The target was 6-phosphogluconolactonase from Kocuria.

Target sequence: MRAHDRPVPRLVPHADDDRLAEDTARRILEVLERAQDERGEATIALTGGGMGTRVIREVATHPDAQLVDWSRVNVWWSDERFLPGTDPERNGVQAADAWNESLALTWDRVHPVAGADEIDTVDAAAADYRDELAAAAAAEDSLTGLPYVDLALLSLGPDTHVASLFPGRQDVLRHDEPVFAVTDSPKPPPERVTMSLATINSADRVWLLVSGAAKADALAHIRRGTSPVAAPGSAVRGMHETLWLVTEDALPGVPQDPAEDIG

Starting nanobody, numbered sequentially along the chain: QVKLEESGGGLVQAGGSLRLSCAASGSIDSIGYMGWFRQAPGKEREFVADIRLKNDKTYYADSVKGRFTIYRDNYKNTVYLQMNSLKPEDTAVYYCNARDPAGAKEYWGQGTQVTVSS

The predicted pose of the binder on its target:
Amino acid sequence: MRAHDRPVPRLVPHADDDRLAEDTARRILEVLERAQDERGEATIALTGGGMGTRVIREVATHPDAQLVDWSRVNVWWSDERFLPGTDPERNGVQAADAWNESLALTWDRVHPVAGADEIDTVDAAAADYRDELAAAAAAEDSLTGLPYVDLALLSLGPDTHVASLFPGRQDVLRHDEPVFAVTDSPKPPPERVTMSLATINSADRVWLLVSGAAKADALAHIRRGTSPVAAPGSAVRGMHETLWLVTEDALPGVPQDPAEDIG
Amino acid sequence: QVKLEESGGGLVQAGGSLRLSCAASGSIDSIGYMGWFRQAPGKEREFVADIRLKNDKTYYADSVKGRFTIYRDNYKNTVYLQMNSLKPEDTAVYYCNARDPAGAKEYWGQGTQVTVSS
């Protein structure tokens, strides 16, 4: 019932990676500023990947970054590689390198997943992150058991995965825990902590980054609207908005409009 | 820039106790973690314990769980490592470590020697 009540994805084409990164950064800053106007704070869930990391860098260097009160921005990750805390393959490390102390984020509002140097198992890291989400939800008197998320930013994998929800796995449908451990990931490293699809879809807005020709088959796949297990990227839906922010070389030779509703 | 100053190292007999201190100064608003690593001669530097400054949540290496306790003093920006039931294997230089909120950027102290004799 809830899936059919959600806005259909809107496809927003961009000429290249530069236009995609710049437009996404501008849109992020508008969302964060609006959230702070409305609620006094803003909450974003980040992702990894080349474009996901590039977008953070574009935000950090954007002239309008100074219009956001970064001391009242809460940061979560939709997934994280279960590696030592300073490993360069961690999404958190890549994000921190991208913002490079340019944003006045505060330690009490940034929520990294515990590193493999700090905690024994990926299952324990997932449980630890669930506890952190629950504490944040309680601190804002949430009725859903999850903190309010203004924006979840995701990258589309060439196999259609999002976060660490990989096609062909039954854990894509898992809803008993908001965050869980993934093992034997088809991409290295094999162990990940991921938000569930339901947790991602609890965000007010969900934006999916689709950068480059290597993503063209994956984008075509999710446009066909198959099952979540077959194509996890097809199942992401924000409560208010779902955007597919794409480069034109990921589109199959069809003339592009800046904001195309794909139904 | 963050500056970390350790103290409290020394020589102790096996089964004994020591308390290490690390005081942070400078750009302390940029740190989210404080903790300890150690390096024995000929070995890689290894994690011992850390504490999240936002909620005092603590993490410990398996080799020290139940024997070491990390805690902090909010007013002094100081973190302590209480080390009990010390073993010769705990002999190392202990380094204070601070990390930014994402855990990515690190600051290091100069280290303090802990020697546990049998």

All structures and outcomes below came from a structural model, so they are plausible predictions that no measurement has confirmed.

## Variant 1: K54S/P101L/A102T

In CDR2, K54 lay against target W107 and D108, hydrogen-bonded to H111 and the V110 backbone, and formed a salt bridge with E132. In CDR3, P101 rested on target W107 and V110, while A102 only grazed the surface.

The variant was computed to be unfavorable relative to the start. L101 added contact with target T106, and T102 settled on A96 and W99, but S54 kept none of the lysine's polar bonds. Losing that long, charged side chain probably outweighed the added packing.

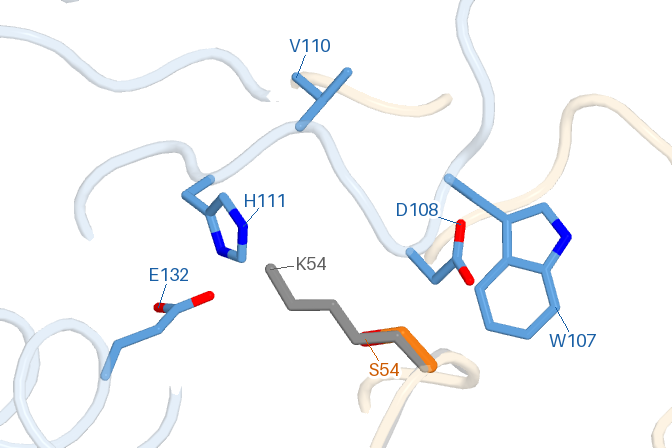
K54S beside target W107, D108, V110, H111 and E132, with the old side chain gray, the new one orange and target residues blue. These views use one predicted model apiece and draw its polar contacts as dashes; the text counts only contacts that most of the models share.

## Variant 2: S30N/Y33A/E106Q

In CDR1, S30 had no steady contact and Y33 lay on target P112. E106, in CDR3, touched target T86.

This combination was computed to be favorable and became the running best. N30 brushed target L105, A33 lost contact and Q106 stayed on T86. Binder R99 switched its salt bridge from target D117 to E118, and binder A102 and A104 gained packing on G92 and A96, respectively. Removing a negative charge near an acidic surface may have helped, though no mutation was tested alone.

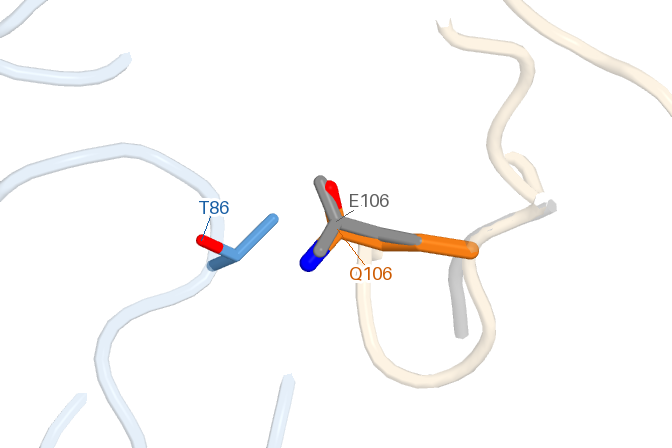
E106Q beside target T86.

## Variant 3: I31T/K54S/K57N/P101W

I31 in CDR1 grazed target W107, and P101 sat on W107 and V110. The CDR2 lysines K54 and K57 paired with target E132 and D128, respectively.

Against the running best, the set was computed to be strongly unfavorable. The model could not place the binder reliably. Removing both salt bridges was a plausible cause, as was putting a bulky tryptophan in place of proline.

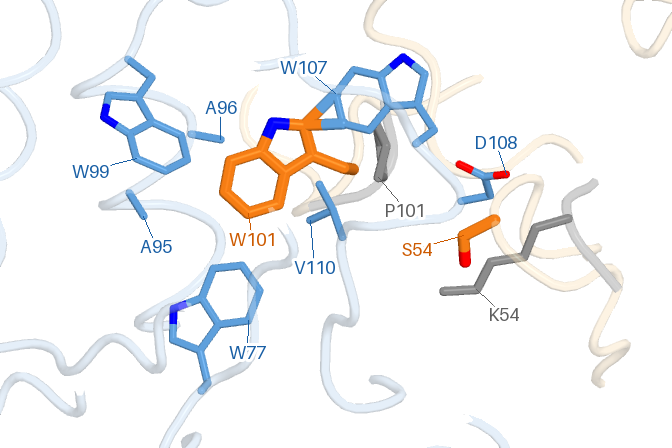
P101W and K54S with target W77, A95, A96, W99, W107, D108 and V110.

## Variant 4: G32I

G32, in CDR1, made only glancing contact with target W107.

This single mutation was computed to be highly unfavorable, leaving no dependable pose. The loop may have needed a backbone shape that glycine allows, or lacked room for a branched side chain.

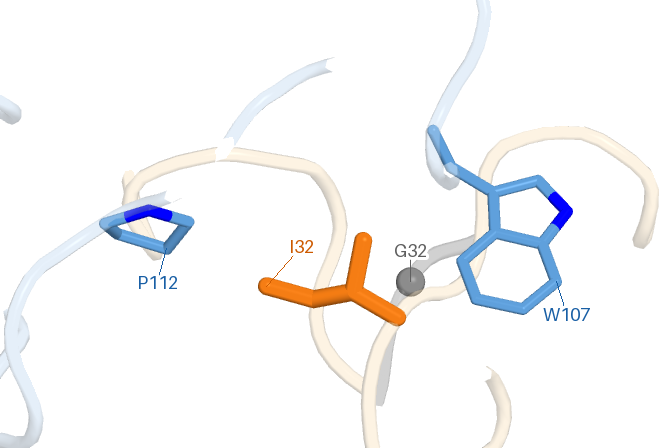
G32I near target W107 and P112.

## Variant 5: P101A/A104R/Q106F/Y107W

All four positions were in CDR3. P101 touched target W107 and V110, A104 lay against helical residues V93, A96 and D97, and Q106 met T86. Binder Y107 skimmed target E101.

Together the mutations were computed to be very unfavorable, and the binding mode was uncertain. Arginine may have crowded the helix where alanine had fitted, while losing proline may have loosened the loop.

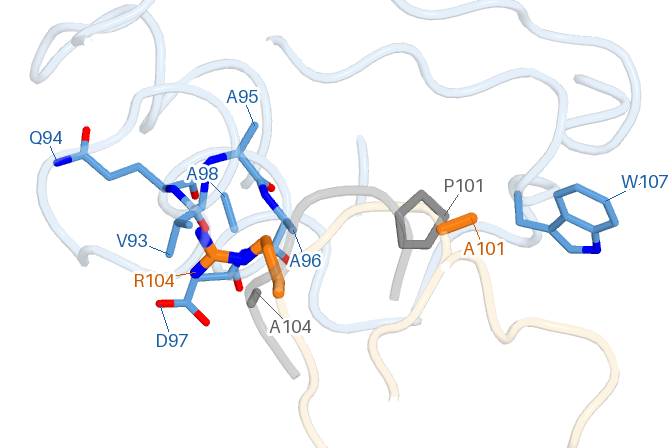
A104R and P101A laid onto the earlier design's pose, with target V93, Q94, A95, A96, D97, A98 and W107.

## Variant 6: I31S/R52F/Y59F/Y107D

In CDR2, R52 formed a salt bridge with target E118, and Y59 contacted A114, E118 and D128, hydrogen-bonding to the last. Binder I31 and Y107 lightly touched target W107 and E101, respectively.

The change was computed to be markedly unfavorable. No trustworthy pose emerged. A likely contributor was the shift in charge, with an arginine removed and an aspartate added opposite acidic target residues.

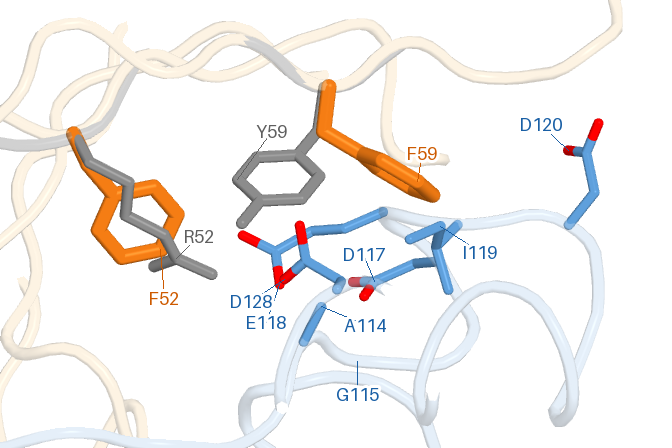
Y59F and R52F laid onto the earlier design's pose, with target A114, G115, D117, E118, I119, D120 and D128.

## Variant 7: K54S/P101Y/G103R/Q106S

K54 held its polar bonds to target V110, H111 and E132. In CDR3, P101 met target W107 and V110, G103 brushed G85, T86 and V93, and Q106 touched T86.

These mutations were computed to be strongly unfavorable, with the binder's position unresolved. Serine again removed the charge at position 54, and two large side chains may have overfilled the CDR3 contact.

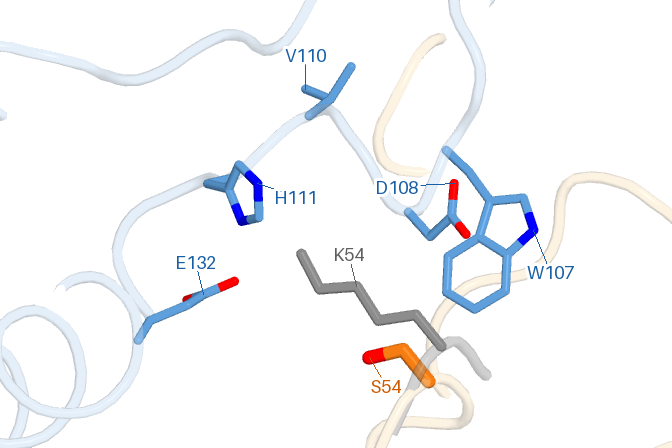
K54S with target W107, D108, V110, H111 and E132.

## Variant 8: D29I/G32W/G103P/A104S

D29 and G32 in CDR1 both grazed target W107. In CDR3, G103 skimmed target G85, T86 and V93, and A104 rested on V93, A96 and D97.

The outcome was computed to be unfavorable by a wide margin, and no reliable complex was predicted. Since replacing G32 alone had been so costly, tryptophan there was a reasonable suspect, though proline could also have distorted CDR3.

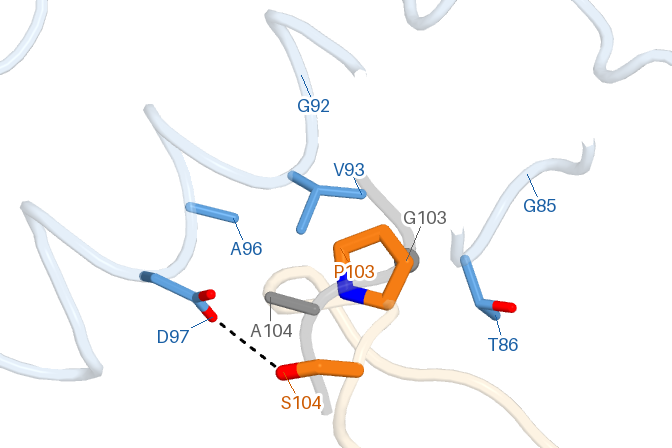
G103P and A104S with target G85, T86, G92, V93, A96 and D97.

## Variant 9: N30K/K54R/Y59N/G103A

N30 brushed target L105, K54 bonded to V110, H111 and E132, and Y59 lay across A114, E118 and D128. G103 was in slight contact with target G85, T86 and V93.

Computed to be favorable, this variant became the running best, and its pose shifted. R54 kept the salt bridge to target E132 and hydrogen-bonded to the D108 and V110 backbones. A103 packed against target E101, K30 grazed E101 and W107, and N59 only brushed D128. Binder R52 moved from target E118 to D128, framework F37 reached D117, and D29 gained a backbone hydrogen bond to W107. Binder K65 lost its salt bridge to target D120.

Arginine can donate hydrogen bonds in several directions while keeping a positive charge, which probably suited this site. The gain, however, belonged to the four mutations together.

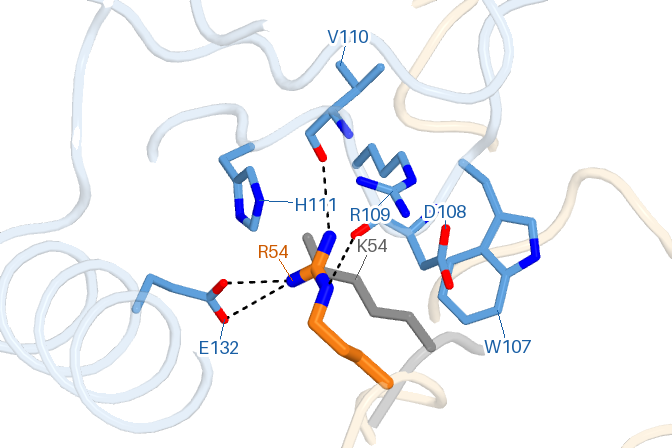
K54R with target W107, D108, R109, V110, H111 and E132.

## Variant 10: I31L/L53I/R54V

I31 grazed target W107 and L53, in CDR2, packed on it. R54 tied that loop to target D108, V110 and E132.

The replacements were computed to be highly unfavorable. The binder moved, with I53 now on target T144 and V54 against S142, L143 and Y148, while L31 had no steady partner. Valine could supply none of arginine's side-chain bonds, which may have released CDR2 from its site.

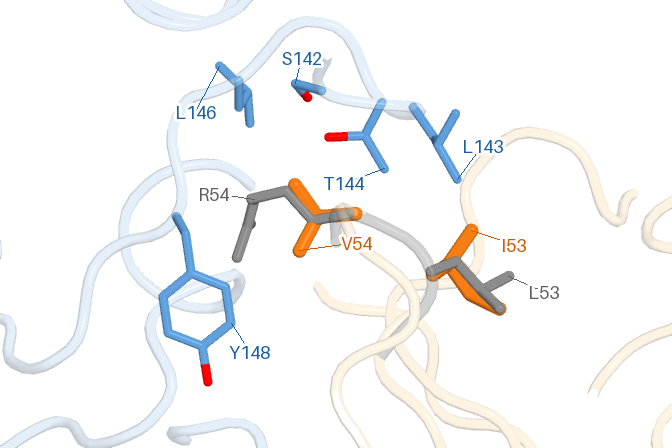
R54V and L53I, with the old binder laid onto the new pose, beside target S142, L143, T144, L146 and Y148.

## Variant 11: L53R

L53 packed against target W107.

On its own, this mutation was computed to be favorable, and it was carried into the running best. R53 still lay on target W107, but binder D29 lost its hydrogen bond to that residue and R54 lost its packing there. Binder D100 also came close to the like-charged target E101. These contacts did not explain the gain. Arginine may have suited the aromatic ring while adding positive charge near an acidic surface.

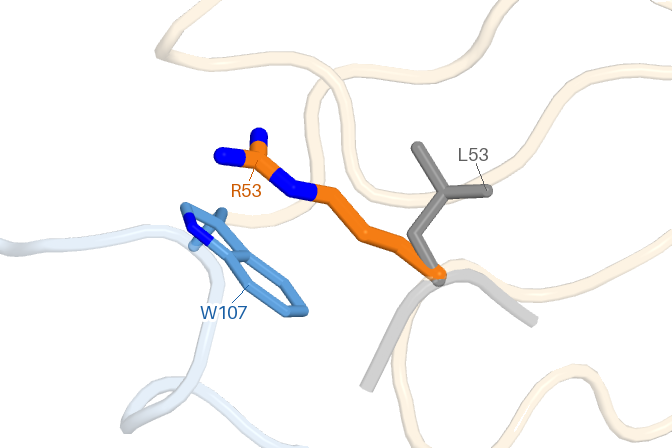
L53R beside target W107.

## Variant 12: D50K/R53Y/R54Q/P101I

D50, in CDR2, sat near the like-charged target E118. R53 lay on target W107, R54 bonded to D108 and E132, and P101 touched W107 and P112.

The result was computed to be strongly unfavorable. K50 did form a salt bridge with target E118, and Y53, Q54 and I101 all packed on W107. However, Q54 lost the arginine's polar bonds, and binder Q106 lost a hydrogen bond to target D117. The new ion pair apparently could not offset these losses.

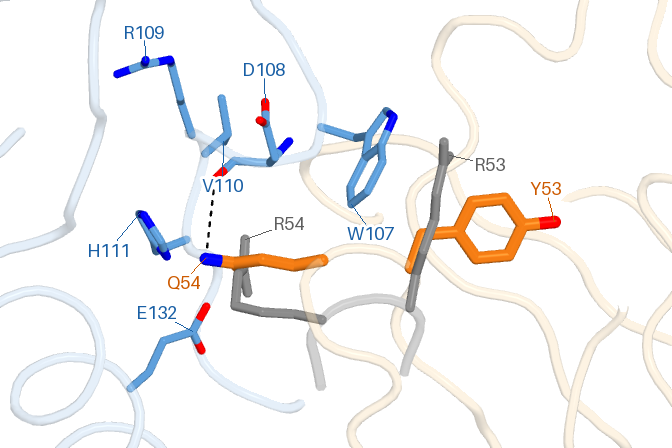
R54Q and R53Y with target W107, D108, R109, V110, H111 and E132.

## Variant 13: K30F

K30, in CDR1, lightly touched target E101 and W107.

Phenylalanine here was computed to be unfavorable. It only grazed target L105 and W107, and minor contacts gained elsewhere did not compensate. The lysine may have offered a loose attraction to target E101 that the ring could not replace.

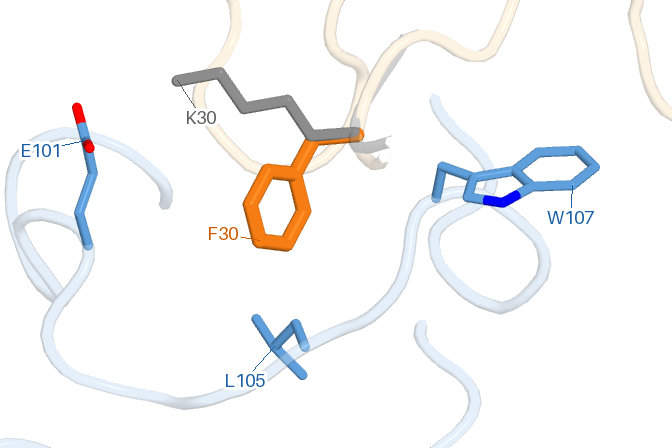
K30F near target E101, L105 and W107.

## Variant 14: K105G

K105, in CDR3, formed a salt bridge with target E101.

Removing this one side chain was computed to be very unfavorable. G105 made no steady contact, and binder A103 also came away from target E101. The salt bridge probably held this part of CDR3 in place, although glycine's flexibility may have added to the cost.

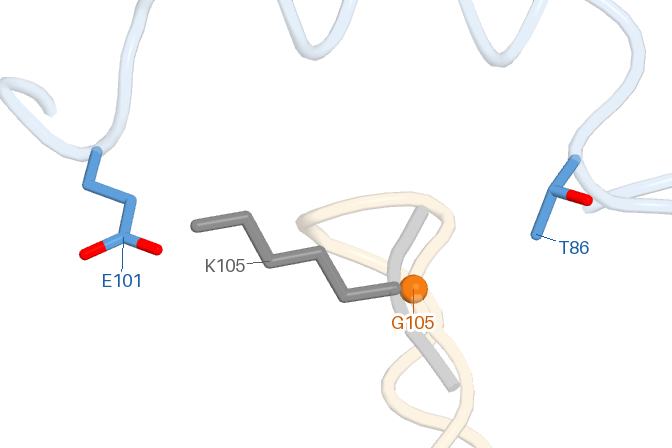
K105G with target T86 and E101.

## Variant 15: D50T/R99L/A102Y

D50 lay near target E118, with which R99 in CDR3 formed a salt bridge. A102 made a backbone hydrogen bond to target W99.

This trio was computed to be markedly unfavorable. Y102 kept that bond, added another to the target L103 backbone and packed on W99, E101 and L105. T50 and L99 merely brushed target E118, which binder R52 now paired with. Losing R99 may have mattered more than the tyrosine's extra contacts, but the contacts alone did not explain so large a drop.

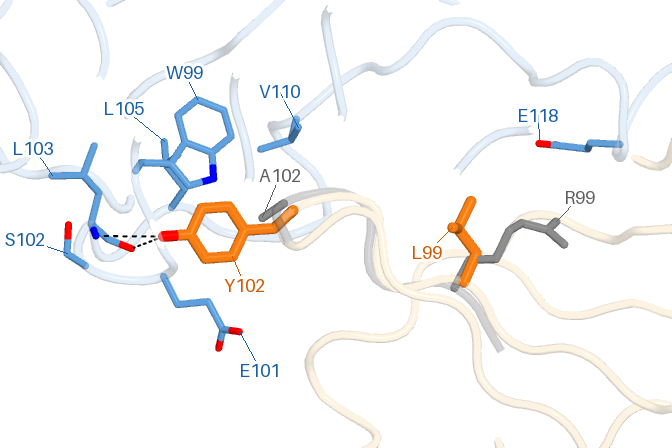
A102Y and R99L with target W99, E101, S102, L103, L105, V110 and E118.

## Variant 16: D50F/R53I/R54P

In CDR2, D50 faced target E118, R53 rested on W107, and R54 engaged D108 and E132.

The three changes were computed to be unfavorable to a large degree. F50 packed on target E118, and I53 and P54 on W107, but both R52 and position 54 lost their salt bridges to target E132. Hydrophobic contact seemed a poor substitute for charge pairing, and proline may also have strained the loop.

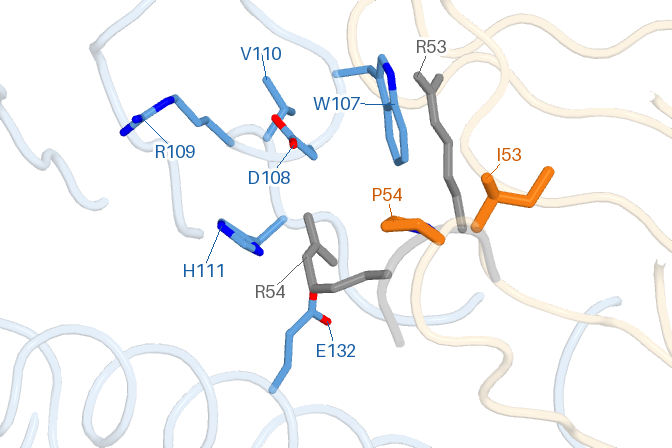
R54P and R53I with target W107, D108, R109, V110, H111 and E132.

## Variant 17: D29S/I31M/R99K/A102N

D29 and I31 skimmed target W107. R99 paired with target E118, and the A102 backbone bonded to W99.

The variant was computed to be highly unfavorable, and the model found no convincing pose. Lysine kept the charge at position 99 but may have lacked arginine's reach. The other three mutations could equally have been responsible.

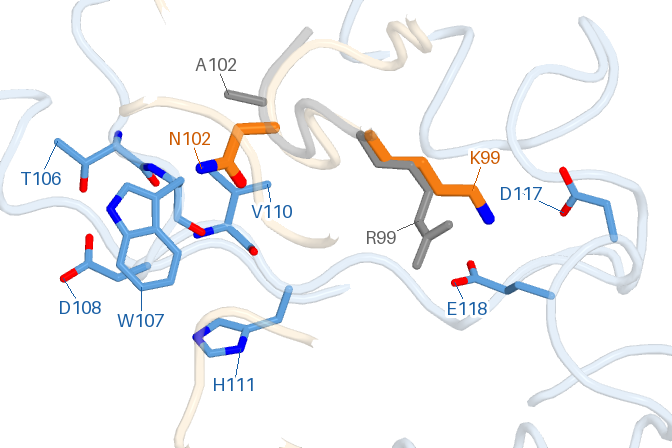
A102N and R99K laid onto the earlier design's pose, with target T106, W107, D108, V110, H111, D117 and E118.

## The overall best

Variant 11 was the best design, carrying S30K/Y33A/L53R/K54R/Y59N/G103A/E106Q relative to the start. It was computed to be far more favorable than the starting nanobody, and its interface was predicted with confidence.

Final sequence: QVKLEESGGGLVQAGGSLRLSCAASGSIDKIGAMGWFRQAPGKEREFVADIRRRNDKTNYADSVKGRFTIYRDNYKNTVYLQMNSLKPEDTAVYYCNARDPAAAKQYWGQGTQVTVSS

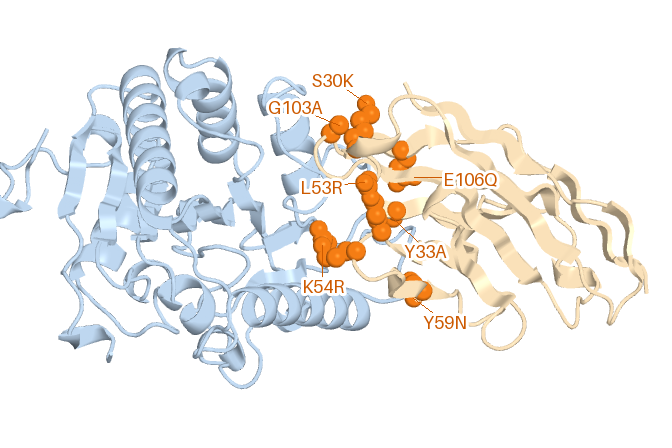
The final complex, with the target pale blue, the binder pale orange and side chains that differ from the start as orange spheres.

## What the target wants

The predictions favored long, positively charged side chains facing the target's acidic residues. In CDR2, R52, R54 and K57 paired with the helix bearing target D128, D131 and E132. In CDR3, R99 met target E118 and K105 met E101. Single mutations supported K105 most strongly, along with K30 and with arginine over leucine at position 53, on target W107. Every variant that removed the charge at position 54 fared worse, though always alongside other mutations.

Elsewhere, the favored designs kept compact residues: G32 in CDR1, P101 against target W107 and P112, and alanines at 102 to 104 along W99, E101 and V93. Binder N59 and Q106 hydrogen-bonded to the target E118 backbone and D117, respectively, and framework F37 and F47 packed on that same loop.

The predictions argued against adding bulk at position 32, crowding CDR3 or trading salt bridges for hydrophobic contact. Binder D50, D62 and D100 remained near like charges on the target. Only D50 was varied, never alone and never in a favorable variant, so the value of removing those charges stayed open.